# Reading the interface between a minibinder and a Nocardia protein

The starting design is a 91-residue minibinder that lays several β-strands and a loop against a putative DNA processing protein from Nocardia, at a site made of loops and nearby helices. All structures and binding effects described here are computed, not measured.

Target sequence: MGDPGPRRPLLSRCGRYPARRSGPRRGRRHPRPRHSRLSGARRSRPRRRRPHRCPADHPRGPRVARRLTEFEDPGTNRFGPVALWARGAGPLDTLAHRGVAVVGARACTEHGYTATRDLAETAAGQGWTIVTGGAYGIDTAAVEGALAVDGSAVVVTAGGLRHAYPATNGDIFEQITRRGLLVSEYPPSDRPTRDRFLHRNRIVAALGAGMVVPEAGIRSGTLNAVDWANRLNRPVSALPTPTPTAPAWAGCAAMVDNGHAQLATDTGQLLAALATAG

Starting design: MSDDKYYLEDPLPFEKDGKTVYQVDVILDGKKYELLDSDGAIKFIELLGDILKIKYNDGTEIIVDRSKFKTPEEFIEEVKKQMEEYKRKRR

At the center of the site is the target loop running from R106 to T109. The binder's D10 and Y22 hydrogen-bond to its backbone, while I45, on the binder's fifth strand, pairs backbone to backbone with target C108. Beside it, the binder's K43, F44 and E46 cover the target from C108 to Y113.

On the first strand, the binder's Y7 and E9 reach target R219. In the loop that follows, L12 and P13 rest against the target helix carrying R194, F197 and L198. Each design below is made from the best one so far, called the template, and is compared with it.

## The first strand and the edge near target Y113

Carrying Y6E/K43E, the binder is predicted to bind the target far less readily. In the template, Y6 only grazes target P247, while K43 lies against target Y113, close to the positive charge of R117. A glutamate might seem a better neighbor for that arginine, yet the variant has no reliable modelled position on the target. Either mutation could be responsible, and neither is kept.

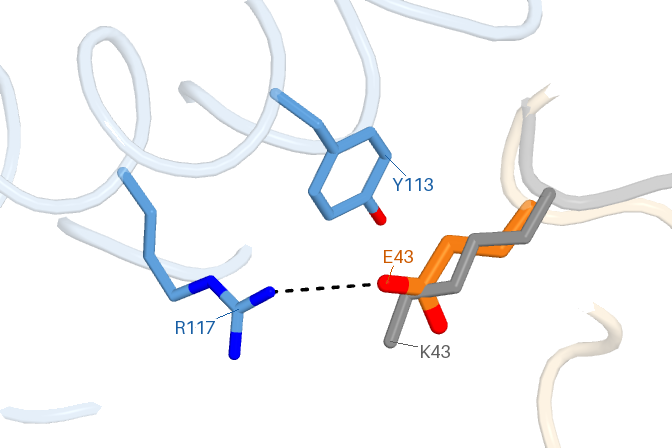
The binder's K43E beside target Y113 and R117, with the old side chain in gray, the new one in orange and target residues in blue. Throughout, dashed lines are the polar contacts of just the one model drawn; the text follows the consensus of the predictions, so the two can differ.

In silico, E9Y should sharply lower affinity for the target. The binder's E9 forms a salt bridge with target R219, which a neutral, bulky tyrosine cannot reproduce. No convincing complex emerges, suggesting that this charge pair helps anchor the strand. E9 stays.

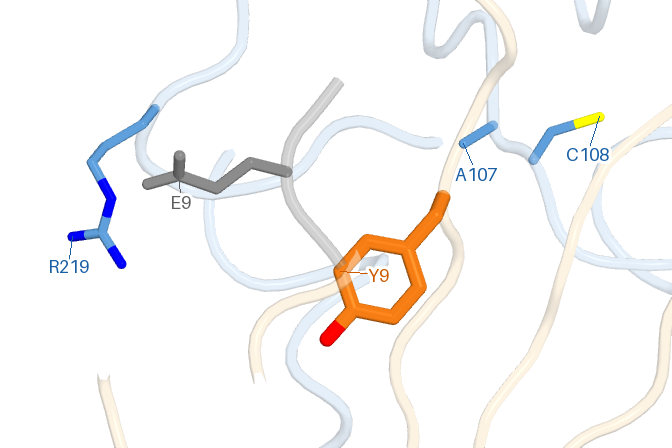
E9Y, with the variant laid onto the template's pose, near target A107, C108 and R219.

D10L/L12Q versus the template: a large advantage to the template in predicted binding. The binder's D10 hydrogen-bonds to the backbone of target R106 and A107, and L12 nestles against target R194 and L198. A leucine side chain cannot make those hydrogen bonds, and glutamine makes a greasy contact more polar. The variant cannot be placed with confidence, and the two effects cannot be separated.

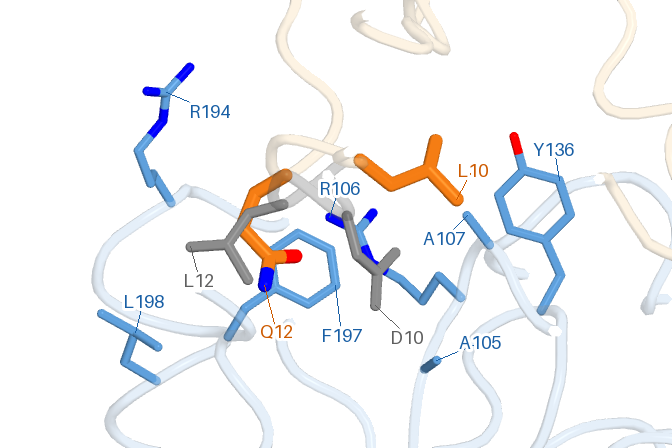
D10L and L12Q among target A105, R106, A107, Y136, R194, F197 and L198.

Applied to the template, Y7E disfavors modelled binding. The binder's Y7 leans on target P247 and hydrogen-bonds to target R219, whereas the glutamate variant's placement is uncertain. Aromatic rings stack well against proline, so losing the ring is a plausible cause. The starting design remains the template.

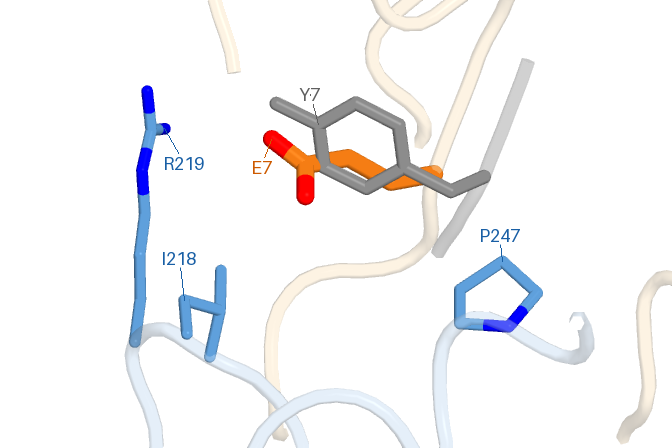
Y7E alongside target I218, R219 and P247.

## Around target R106 and the central loop

The P11K/F14M variant looks, by prediction, like a better binder than the template. Binder position 11 only brushes target R106, and position 14 only brushes target R194, both before and after. Elsewhere, the binder's T20 gains contact with target P192 and its F44 with target Y113, while its Y7 loses the hydrogen bond to target R219.

The binder may be settling a little differently, but the contacts at the mutated sites do not explain the gain. Both mutations enter the template.

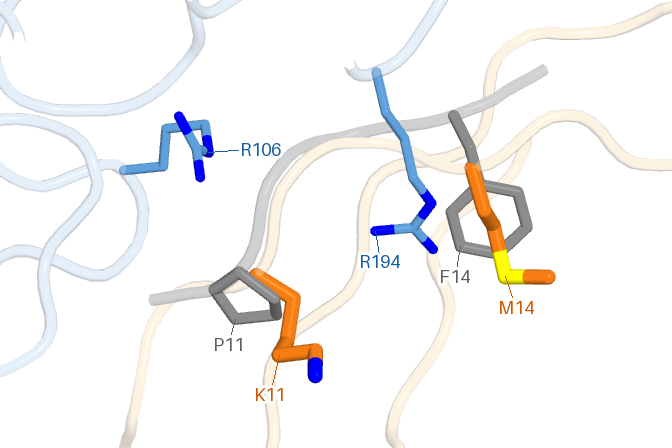
P11K and F14M near target R106 and R194.

For Q23A/F44D, computed binding to the target is much lower. The binder's Q23 hardly reaches target R194, but its F44 spreads across target C108, E110 and Y113. Aspartate removes that broad ring and would bring a negative charge near E110. This seems the likelier reason that no dependable complex forms, although Q23A may contribute. Both are dropped.

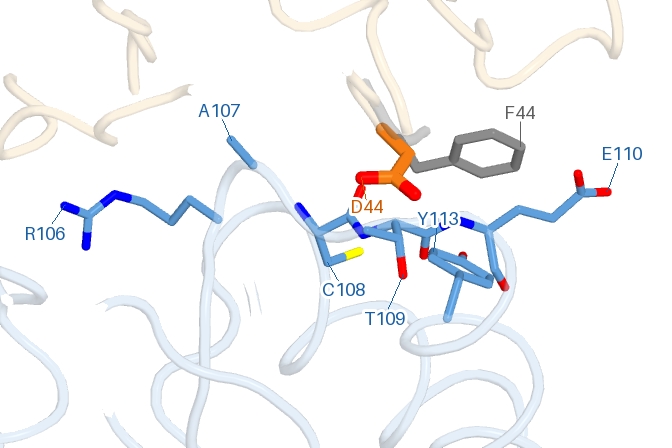
F44D, with the variant laid onto the template's pose, beside target R106, A107, C108, T109, E110 and Y113.

## The surface around target Y136, Y165 and F197

With D37N, the binder is expected to bind the target about as before. Binder residue 37 sits in a loop and only skims target Y136, whether it is an acid or an amide. The binder's T20 loses contact with target P192, and its G40 loses a backbone hydrogen bond to Y136, at no evident net cost. The template keeps D37.

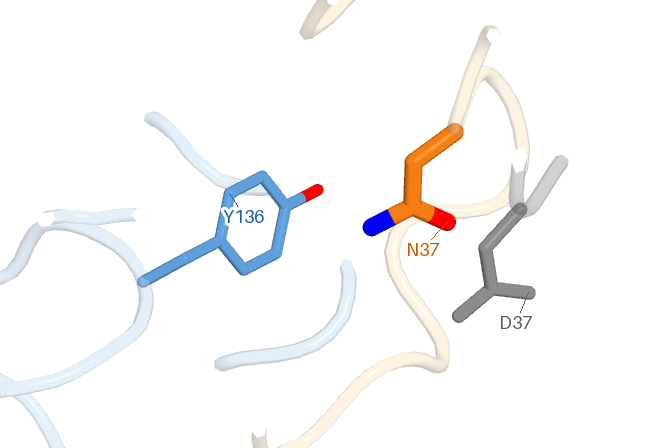
D37N next to target Y136.

In silico, M14Y/T20V should raise affinity for the target. The binder's Y14 rests against target R194, which methionine scarcely reached. Its V20 meets the same target residues as threonine did, Y165, P192 and F197, but offers those rings a methyl group in place of a hydroxyl, plausibly a better match.

Nearby, the binder's E15 gains a salt bridge with target R191. Its Y22 picks up contact with target P166 and gives up hydrogen bonds to the R106 and A107 backbone. Neither mutation can take sole credit, and both join the template.

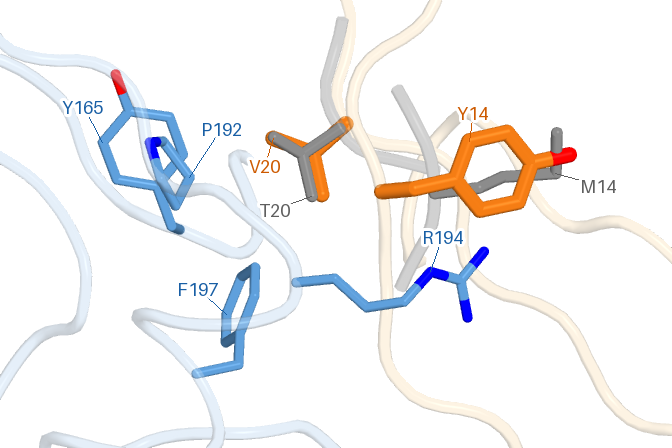
T20V and M14Y with target Y165, P192, R194 and F197.

V20A versus the template: the predicted advantage goes to the template. Alanine still touches target Y165 but falls short of P192 and F197. Since both side chains are nonpolar, this suggests that binder position 20 needs enough bulk to span the patch, as valine does and the similarly sized threonine can. V20 stays.

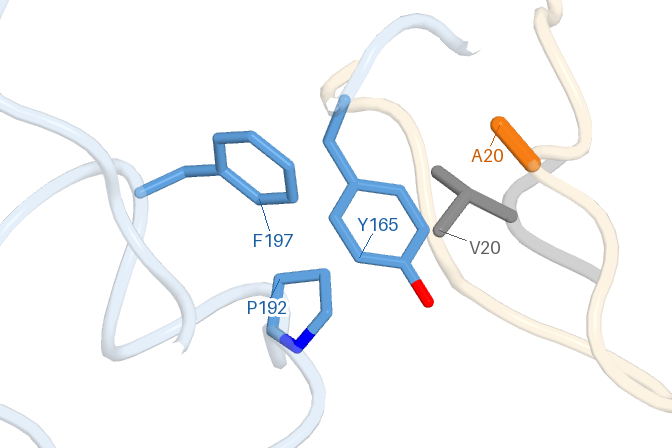
V20A facing target Y165, P192 and F197.

## The fifth strand

Applied to the template, M1I/K43L is computed to disfavor binding. Binder residue 1 makes no lasting target contact in either form, and L43 lies against target Y113 as lysine did. Farther off, the binder's L12 loses a backbone hydrogen bond to target R194, and its E15 no longer nestles against target R191. The local contacts offer no clear explanation, and the pair is discarded.

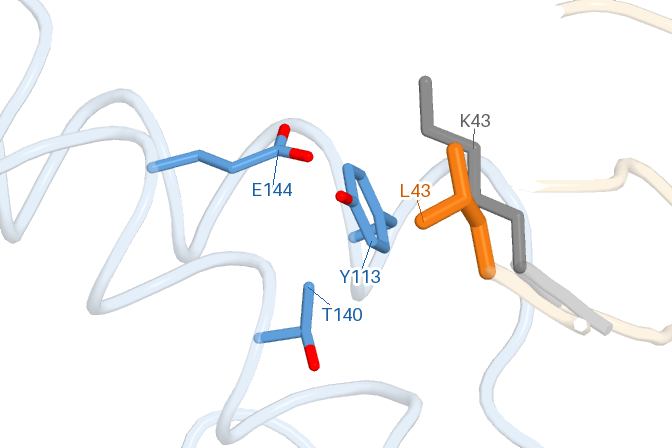
K43L near target Y113, T140 and E144.

The K11A/E46A variant looks like a far worse binder than the template in the prediction, with no trustworthy bound arrangement. The binder's K11 has only glancing contact with target R106 and R194. Its E46, however, sits against target T109 and hydrogen-bonds to the backbone of E110, despite their like charges. Losing that side-chain grip may be the main cost, though K11A is not ruled out. The template is unchanged.

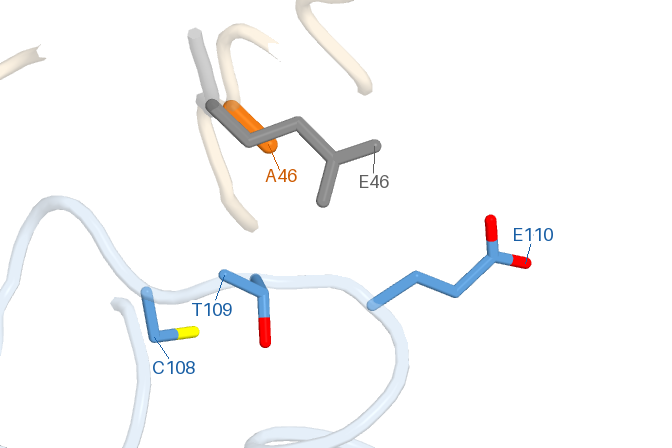
E46A beside target C108, T109 and E110.

## The binder's loops and the contact at target E110

For L12E/D39N, predicted binding to the target is steady. The binder's E12 keeps leucine's contacts with target R194 and L198, including the backbone hydrogen bond to R194, and adds a salt bridge to target R106. Its N39 lightly touches target A167 as well as T168.

The new charge pair may simply offset the cost of taking glutamate out of water. Position 12 evidently can accept a polar residue, which casts more suspicion on D10L in the earlier D10L/L12Q design. Neither L12E nor D39N is carried forward.

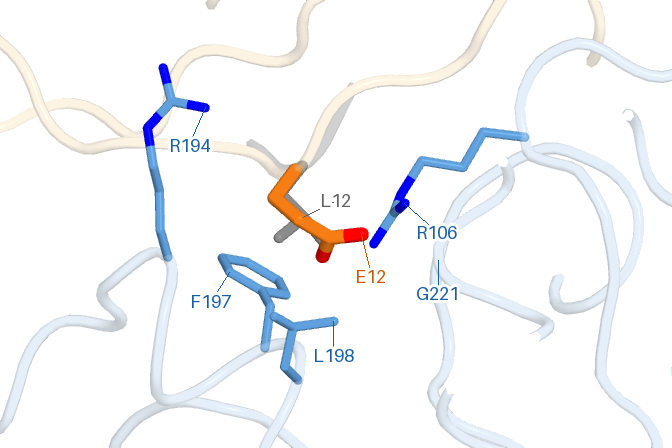
L12E among target R106, R194, F197, L198 and G221.

Given D37N on the current template, the binder is predicted to bind the target far more readily. Here D37 has no persistent target contact, whereas N37 settles against target Y136. Meanwhile, the binder's Y14 loses its close contact with target R194.

A neutral amide may sit beside an aromatic ring more comfortably than a carboxylate, but that cannot be the whole story, because the same mutation made little difference earlier. The two templates differ only by M14Y/T20V, which may position the binder so that asparagine can reach the ring. D37N enters the template.

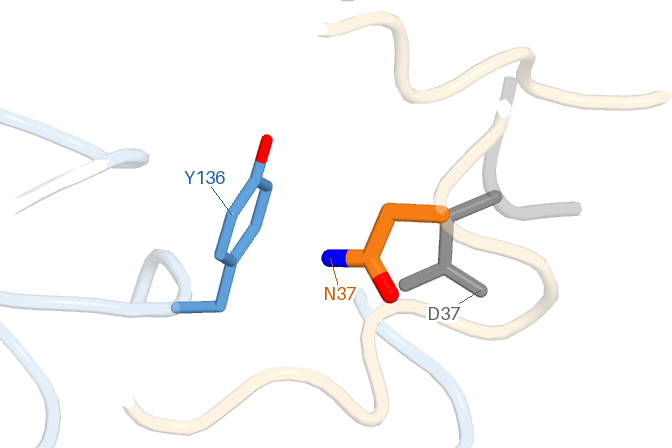
D37N beside target Y136.

In silico, G18A/E46R should greatly lower affinity for the target. The binder's G18 makes a backbone hydrogen bond to target R191, possibly using a loop shape that suits glycine. At binder position 46, arginine might appear to complement target E110, but it cannot accept a backbone hydrogen bond as glutamate can. The variant finds no well-defined placement, and either mutation could be the cause. Both are rejected.

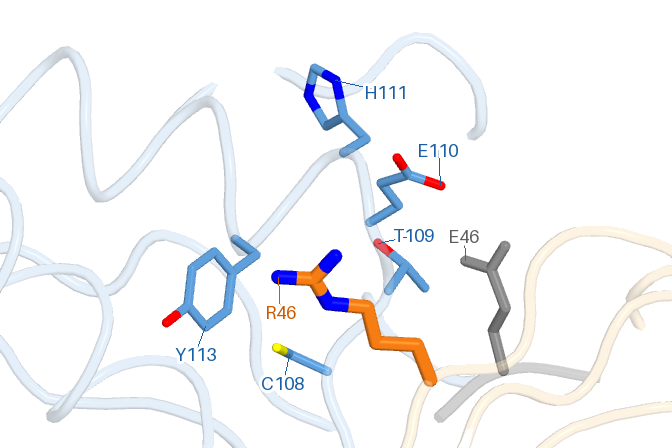
E46R with target C108, T109, E110, H111 and Y113.

## The whole interface

The best design carries P11K/F14Y/T20V/D37N, with position 14 reaching tyrosine by way of methionine. Its predicted binding is far better than the starting design's, and its interface is modelled with confidence.

Final design: MSDDKYYLEDKLPYEKDGKVVYQVDVILDGKKYELLNSDGAIKFIELLGDILKIKYNDGTEIIVDRSKFKTPEEFIEEVKKQMEEYKRKRR

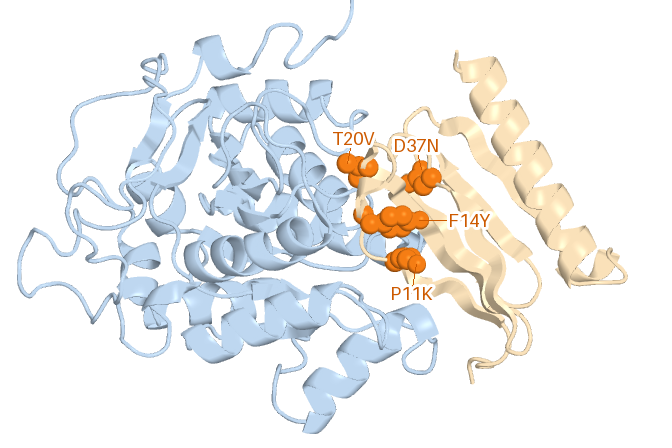
The final complex, with the target in pale blue, the binder in pale orange and side chains that differ from the start as orange spheres.

The predictions favor a binder that holds the target's backbone from R106 to E110. That means hydrogen-bond acceptors at binder positions 10 and 46, backbone pairing through I45, and a broad aromatic side chain at 44. These preferences are inferred from contacts and paired mutations. Single mutations give more direct support for glutamate at binder position 9, opposite target R219, and tyrosine at 7, against target P247.

They also favor a valine-sized side chain at binder position 20 to span target Y165, P192 and F197. With Y14 and V20 in place, asparagine at 37 is preferred to aspartate beside target Y136. Binder position 12 looks more forgiving, with either leucine or glutamate able to reach target R194 and L198.

The changes to avoid, by these predictions, are shrinking position 20, turning the interface aromatics into acids, and replacing the acids at 9, 10 and 46. Charge matching alone is a poor guide: both designs that reverse a binder charge near a like charge on the target, each alongside a second mutation, are predicted to bind far worse.